# Shaping a minibinder against a Roadblock/LAMTOR2 domain

The starting design was a helical minibinder of 91 residues that rested its first and fifth helices against a Roadblock/LAMTOR2 domain-containing protein from Comamonadaceae.

Target sequence: MTSTPVVAPFKPVWKSRFAALKAAIDDLPQAFEALQACALVEVTTGMVLHSTGALMADGALAEAASNYWRIYQRHGSFFETLGPLRYCVLMHQQMRMTIVPCTADMVLVLLSQDGVALNWQAVLAQAAQIGLLARQL

Starting binder: LEEIQVQMYILLQDLREKGASKLDQAKSLAAFRREYIRQNPGLAKLAREMGFIDTLERIERALGGVDEETIYRLVRAFLRVYAKAEAEAAA

Computed backbone of the complex, before any changes:
């Protein structure tokens, strides 16, 4: 995928690549029992490219959650000595929301039950794989 | 909604690889939005009935060169209108 026109009328290759991306996202709740919903969000625009799980079906929650990552990016110079943010966790009364980077401009928003352990190394690895699929569109 | 969002993402990815400024990225998304509505009359009709398109066009003309954050906010508002229109058409 070496070029894309500014106004892109048709590009059949993206449909098969997007199907692979959707499958990778759809597999997350099956791979991690604690996850009930997840969504891939383009942070600059708030576009939800794909979501799974009833709690994120309309995309509004995931779009709203991406603002936390945008705020971090806006203030990033204050945190340079700490190194890059690995992920952020927002503990709500009913659920745990986690925001994980996939690319510089794409994040996963994850909803899980509080108190159920997640293998964060495995989650971060899956987010990186999803980032690779997104870059290949 | 899915198709338009993927196409917008592909446009953004291409512009970023070419080093386009954030303002040029935002302007390109606004141009894509405008052309997409023009090519899809049912969406244009629904957006006009909701009063959204005329308001955005008036703001764009009046401001003449708004900053990139304002343009991104307009793009996000468009996506919300588009998503609502699709949901109503499916019902």
């Amino acid at each position: 995928m070496t070029s894309t026109p500014v106004v892109a009328p048709f590009k059949p290759v993206w449909k098969s690549r997007f199907a692979a991306l959707k499958a990778a996202i759809d597999d997350l709740p099956q791979a991690f029992e604690a996850l009930q919903a997840c969504a891939l969000v383009e942070v600059t625009t708030g576009m939800v490219l794909h979501s799974t799980g009833a709690l994120m079906a309309d995309g509004a929650l995931a779009e709203a959650a991406s603002n936390y990552w945008r705020i971090y990016q806006r203030h990033g110079s204050f945190f340079e000595t700490l190194g890059p943010l690995r992920y952020c966790v927002l503990m709500h009364q009913q659920m745990r929301m986690t925001i994980v980077p996939c690319t510089a401009d794409m994040v996963l928003v994850l909803l899980s039950q509080d108190g159920v352990a997640l293998n964060w190394q495995a989650v971060l690895a899956q987010a990186a794989q999803i980032g690779l699929l997104a870059r290949q569109l | 909604l899915e198709e338009i969002q993927v196409q917008m993402y592909i446009l953004l990815q291409d512009l970023r690889e070419k080093g386009a400024s954030k303002l040029d990225q935002a302007k390109s998304l606004a141009a894509f939005r405008r052309e997409y509505i023009r090519q899809n009359p049912g969406l244009a009709k629904l957006a006009r009935e909701m009063g959204f398109i005329d308001t955005l066009e008036r703001i764009e003309r009046a401001l003449g060169g708004v900053d990139e954050e304002t343009i991104y906010r307009l793009v996000r508002a468009f996506l919300r209108v588009y998503a609502k229109a699709e949901a109503e058409a499916a019902a």

The binder's first helix lay across a largely hydrophobic patch formed by target W14, F18, M47, L49, M106 and L137, with salt bridges at either end. Its fifth helix met the target's T44 and T45 loop and reached the charged residues E63 and R70.

All structures and outcomes here were computed, and none was measured by experiment. Each candidate was made from the working design, the best so far, and replaced it only if judged better.

## 1. Y9L

Binder Y9 lay against target L49, M106, A134 and L137 and hydrogen-bonded to the A134 backbone. With leucine there, the model rated the binder more likely to bind, and this became the working design. L9 kept only L49 and M106, while binder Q13 took up a bond to the A134 backbone. A compact hydrophobic side chain may fit this spot more easily.

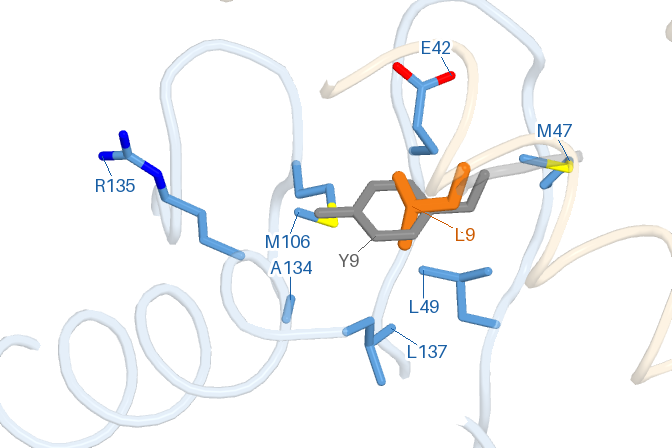
Y9L near target L49, M106, A134 and L137, with the old side chain gray, the new one orange and target residues blue. These views use one predicted model apiece and draw its polar contacts as dashes; the text counts only contacts that most of the models share.

## 2. Q13R + F32Y + I37L + R76Q

Binder Q13 bonded to the target's A134 backbone, while F32 and I37 had no lasting contact. R76 bonded to the target's T44 backbone and touched T45, close to the like charge of R70.

This candidate was far more likely to bind, by the model, and all four substitutions were carried forward. The pose shifted: R13 bonded to the backbone of target R135 and L137, Q76 to that of T45 and G46, and binder Y72 gained a hydrogen bond to target E63. Relief of charge repulsion plausibly helped, though no substitution can be credited alone.

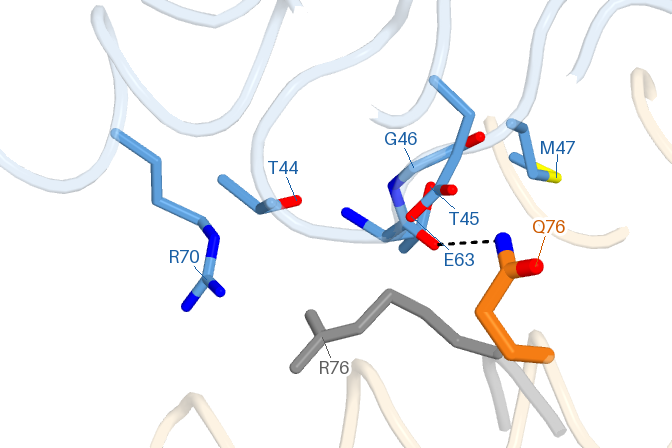
R76Q beside target T44, T45, G46, E63 and R70.

## 3. R16M + E17L + V75F + L79F

Binder R16 and E17 formed salt bridges with target E42 and R135, respectively. V75 rested on target T45 and M47, and L79 grazed M47. The model found the candidate far less likely to bind and could not place it reliably. Lost charge pairing or crowding by the phenylalanines could be responsible.

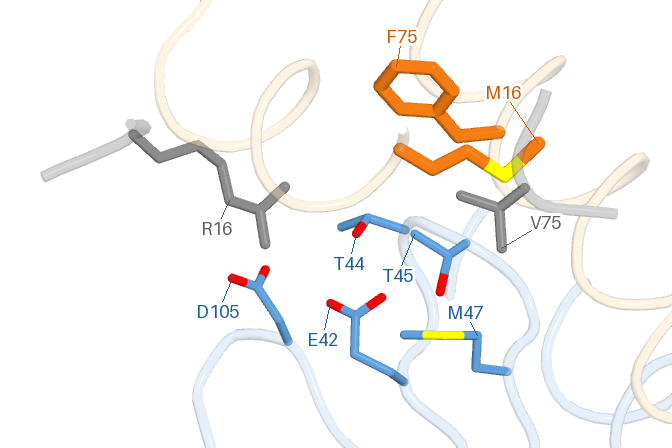
R16M and V75F laid onto the earlier pose, near target E42, T44, T45, M47 and D105.

## 4. Q5N + I10M + Y72Q + L79M

Binder Q5 lay on target M47 and bonded to the V48 backbone, while Y72 covered T44 through G46 and R70 and bonded to E63. Binder I10 and L79 only brushed target L137 and M47, respectively. Binding became far less likely, by the model, and no dependable pose emerged. Shortening residue 5 and removing the ring at 72 were both plausible causes.

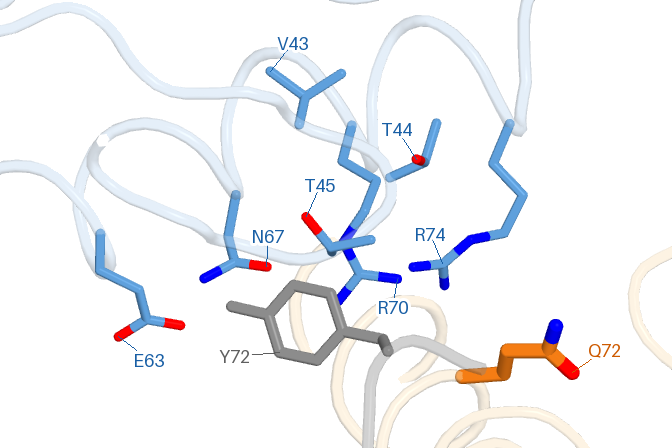
Y72Q laid onto the earlier pose, near target T44, T45, E63 and R70.

## 5. Y36Q

Binder Y36, in the second helix, had no persistent contact with the target. Glutamine left the design less likely to bind, by the model. It made no contact either, so the interface offered no explanation; the ring may have supported the binder's own fold.

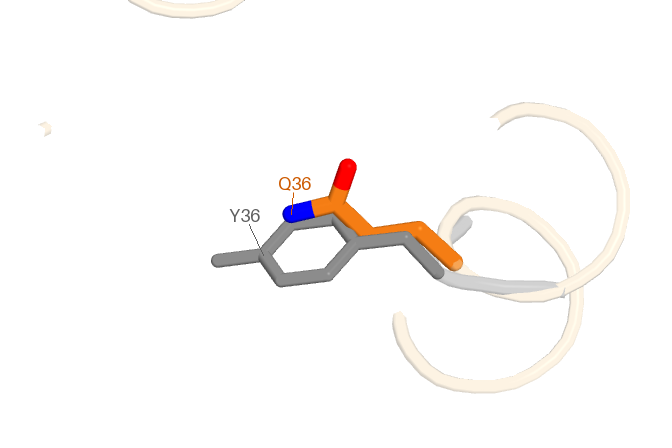
Y36Q, with no target residue close enough to draw.

## 6. E2Y + Q5W + I10G + Q76R

Binder E2 touched target F18 and paired with K22, Q5 held M47 and the V48 backbone, I10 skimmed L137, and Q76 bonded to the T45 and G46 backbone. The model judged this combination far less likely to bind, leaving its position uncertain. Glycine may have weakened the first helix, tryptophan may have crowded the target's strand, and arginine returned a positive charge to the vicinity of target R70.

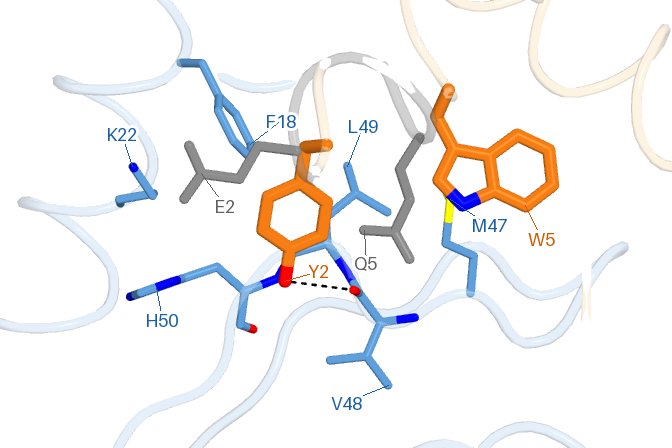
E2Y and Q5W with target F18, K22, M47 and V48.

## 7. L74F

Binder L74 belonged to the fifth helix but did not steadily touch the target. With phenylalanine, the design was about as likely to bind, by the model, and leucine stayed. The ring also made no lasting contact, although binder Q76 now leaned on target E63.

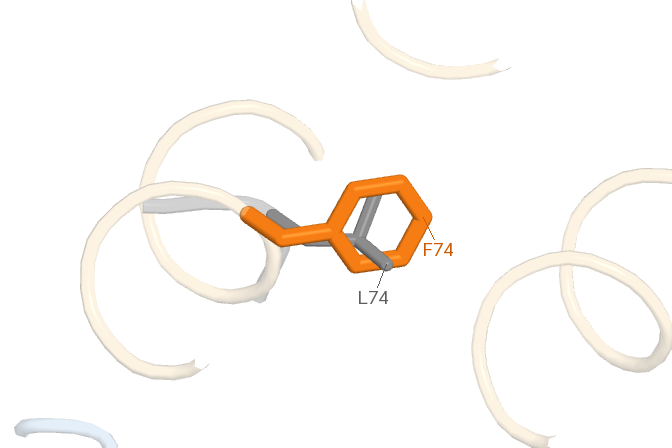
L74F, with no target residue within drawing range.

## 8. Q5V + V6L + V75Q + Q76S

Binder Q5 and Q76 bonded to the target backbone at V48 and at T45 and G46. Binder V6 sat against target W14 and F18, and V75 against T45 and M47. By the model, the result was far less likely to bind, with no trustworthy pose. Valine cannot make a side-chain hydrogen bond and serine has little reach, so backbone recognition may have suffered, as may the packing at both original valines.

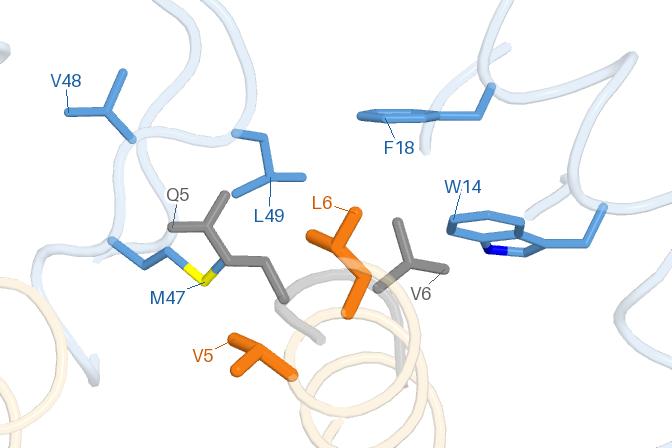
V6L and Q5V beside target W14, F18, M47 and V48.

## 9. L63K

Binder L63 sat in a loop without steady target contact. Lysine made binding neither more nor less likely, by the model, and was not kept. It found no partner, suggesting that this position simply tolerated a charge.

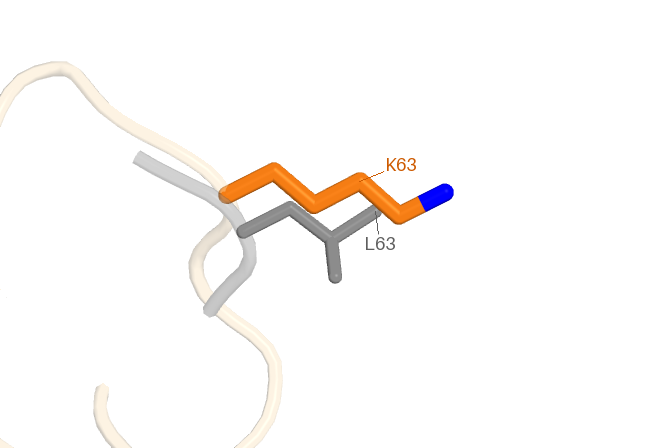
L63K, with no target residue near enough to show.

## 10. E68I

Binder E68, in the fifth helix, made only glancing contact with target T44. The model considered the isoleucine version far less likely to bind. I68 had no steady contact, and binder R16 gained packing against target D105, which hardly explained so large a loss. Glutamate may have stabilized the helix or complemented the target's nearby positive charge.

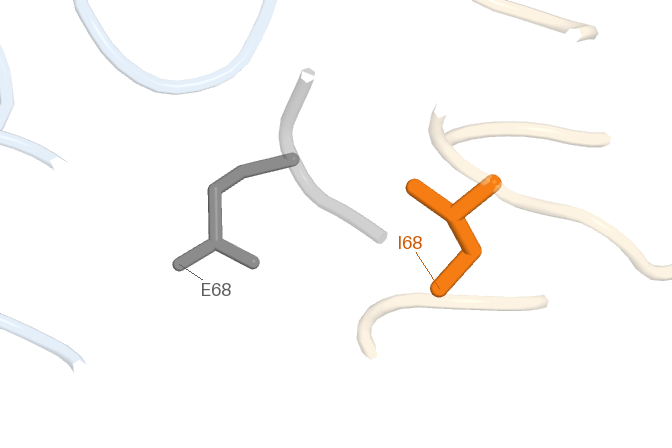
E68I, with the old binder laid onto the new pose and no target residue close enough to draw.

## 11. R33M

Binder R33, in the second helix, had no regular partner on the target. Methionine made the design more likely to bind, by the model, and joined the working design. M33 made no target contact either, so any benefit was presumably indirect, perhaps through the binder's internal packing.

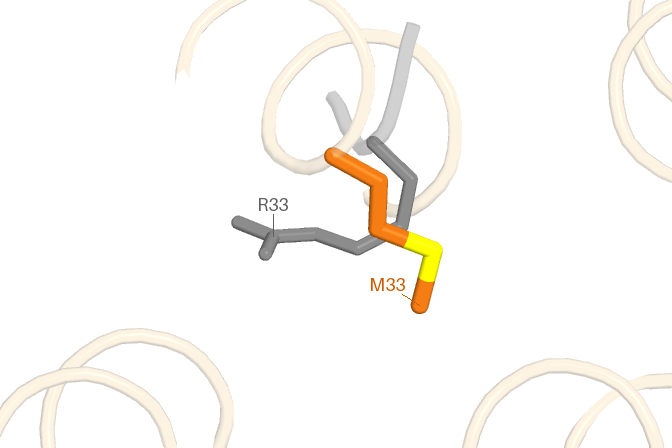
R33M, with no target residue in drawing range.

## 12. I10M

Binder I10 now rested against target L137. The model saw essentially unchanged odds of binding with methionine, so isoleucine remained. M10 touched target F10 instead, and binder R13 added a bond to the target's A134 backbone. One hydrophobic contact apparently stood in for another.

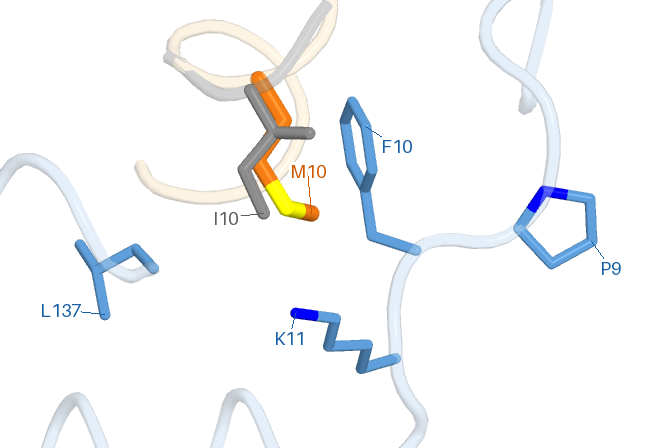
I10M with target P9, F10, K11 and L137.

## 13. E2T

Binder E2 lay against target F18 and K22, forming a salt bridge with the lysine. Threonine was about equally likely to bind, by the model, and was not adopted. It retained F18 but lost K22, suggesting that this charge pair at the helix's tip contributed little.

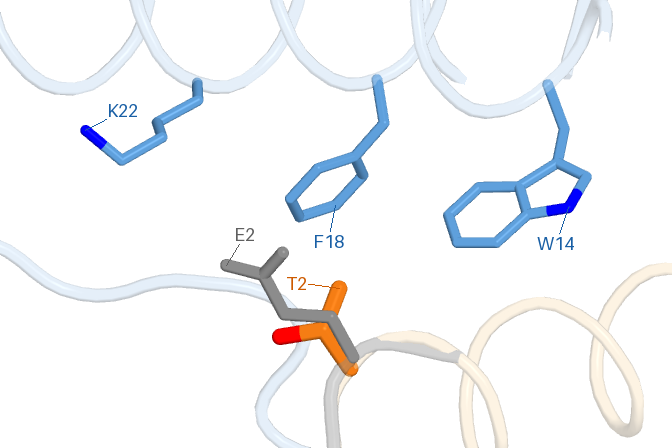
E2T near target W14, F18 and K22.

## 14. Q76Y

Binder Q76 hydrogen-bonded to the backbone of target T45 and G46. Tyrosine made binding far less likely, by the model. Y76 had no steady contact and binder Y72 lost target T44, although binder L79 gained M47. The slender amide probably reached the backbone in a way that a rigid ring could not.

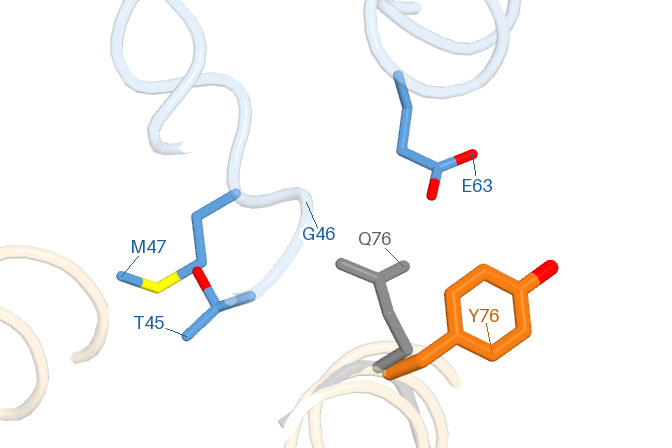
Q76Y beside target T45, G46, M47 and E63.

## 15. Q7F

Binder Q7 leaned against target F10. By the model, phenylalanine left the likelihood of binding about where it was, and glutamine was retained. F7 made no lasting contact, while binder R13 picked up the target's A134 backbone. Placing a ring near the target's aromatic residues was evidently not enough to create packing.

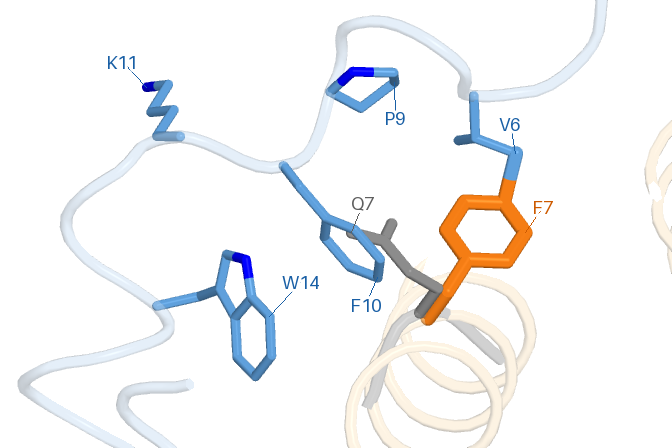
Q7F near target P9, F10, K11 and W14.

## 16. E2W + Q5Y + V6L + E69M

Binder E2 touched target F18 and K22, Q5 held M47 and the V48 backbone, and V6 lay on W14 and F18. Binder E69 formed salt bridges with target R70 and R74. The model rated this candidate far less likely to bind.

W2 spread over target F10, K15 and F18, Y5 covered M47 through L49 without the backbone bond, and L6 moved to F10 and L137. M69 lost both arginines. The extra hydrophobic surface apparently could not repay the lost polar bonds and rearranged packing.

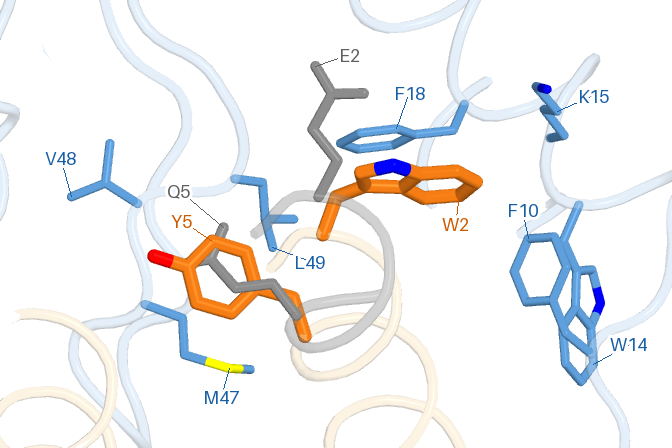
E2W and Q5Y among target F10, K15, F18, M47, V48 and L49.

## 17. E3D

Binder E3 lay along target F10 and W14. Aspartate proved about as likely to bind, by the model, and the working design stood. The shorter side chain kept W14 and gave up F10, a contact that seemed dispensable.

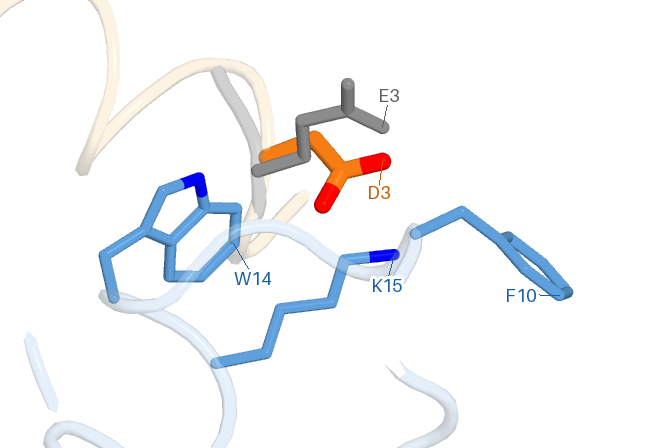
E3D with target F10, W14 and K15.

## 18. E3Q + A31R + Q76E + L79V

Binder E3 touched target F10 and W14, A31 had no steady partner, Q76 bonded to the T45 and G46 backbone, and L79 scarcely reached M47. Together the substitutions made binding far less likely, by the model.

Q3 kept W14, but R31, E76 and V79 made no lasting contact. Binder Q5 lost its bond to target V48, and Y72 lost target T44 and N67. Glutamate lacks glutamine's hydrogen-bond donor and may have been repelled by target E63, though its effect was not isolated.

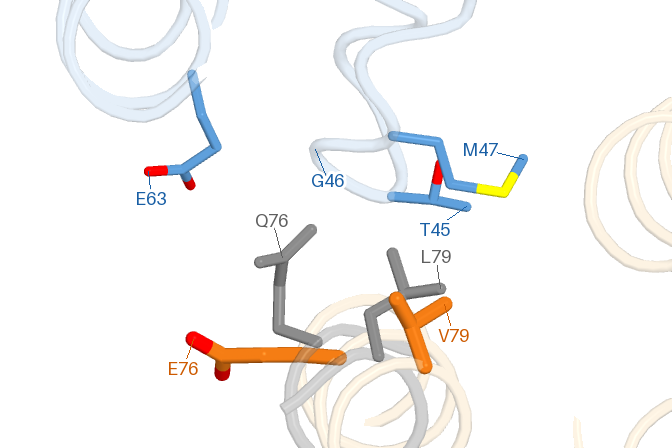
Q76E and L79V near target T45, G46, M47 and E63.

## 19. Q5K + Q7M + S28A + Y72R

Binder Q5 held target M47 and the V48 backbone, Q7 touched F10, and S28 had no steady contact. Binder Y72 covered target T44 through G46 and R70 while bonding to E63 and N67. The model found the candidate less likely to bind.

K5 preserved glutamine's contacts, M7 added target W14, and A28 remained out of contact. R72 paired with target E63 and bonded to V43, S66 and N67, but lost most of the ring's packing and sat near R70. That loss and the repulsion may have outweighed the new bonds.

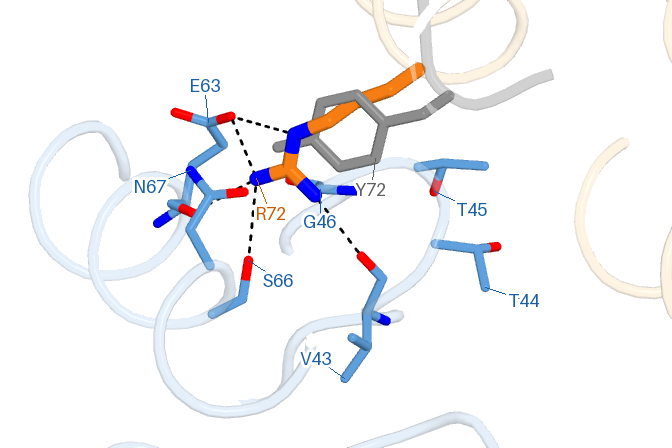
Y72R beside target V43, T45, E63, S66 and N67.

## What the target asked of a binder

The best design carried Y9L + Q13R + F32Y + R33M + I37L + R76Q. By the model, it was far more likely to bind than the start, and its interface was predicted with confidence.

Final binder: LEEIQVQMLILLRDLREKGASKLDQAKSLAAYMREYLRQNPGLAKLAREMGFIDTLERIERALGGVDEETIYRLVQAFLRVYAKAEAEAAA

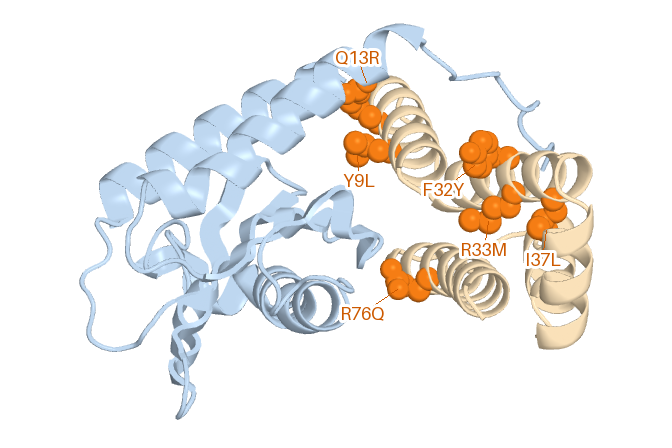
The final complex, with the target pale blue, the binder pale orange and side chains changed from the start as orange spheres.

On the binder's first helix, the predictions favored modest hydrophobic side chains: V6 against target W14 and F18, M8 on M47, and L9 on M106. Around them, long polar residues made hydrogen bonds, with Q5 reaching the target's V48 backbone, R13 its C-terminal backbone, and R16 the acidic E42 and D105. Binder positions 2, 3, 7 and 10 each tolerated the single substitution tried.

On the fifth helix, the predictions favored a neutral amide at 76 for the target's T45 and G46 backbone, a tyrosine at 72 to cover that loop, a small hydrophobic residue at 75, and an acid at 69 facing target R70 and R74. Of these, only position 76 was tested alone.

The predictions argued against a bulky ring at 76 and, less directly, against positive charge near target R70 or trading backbone bonds for hydrophobic bulk. They also favored keeping binder E68, Y36 and M33, which mattered despite little or no contact with the target.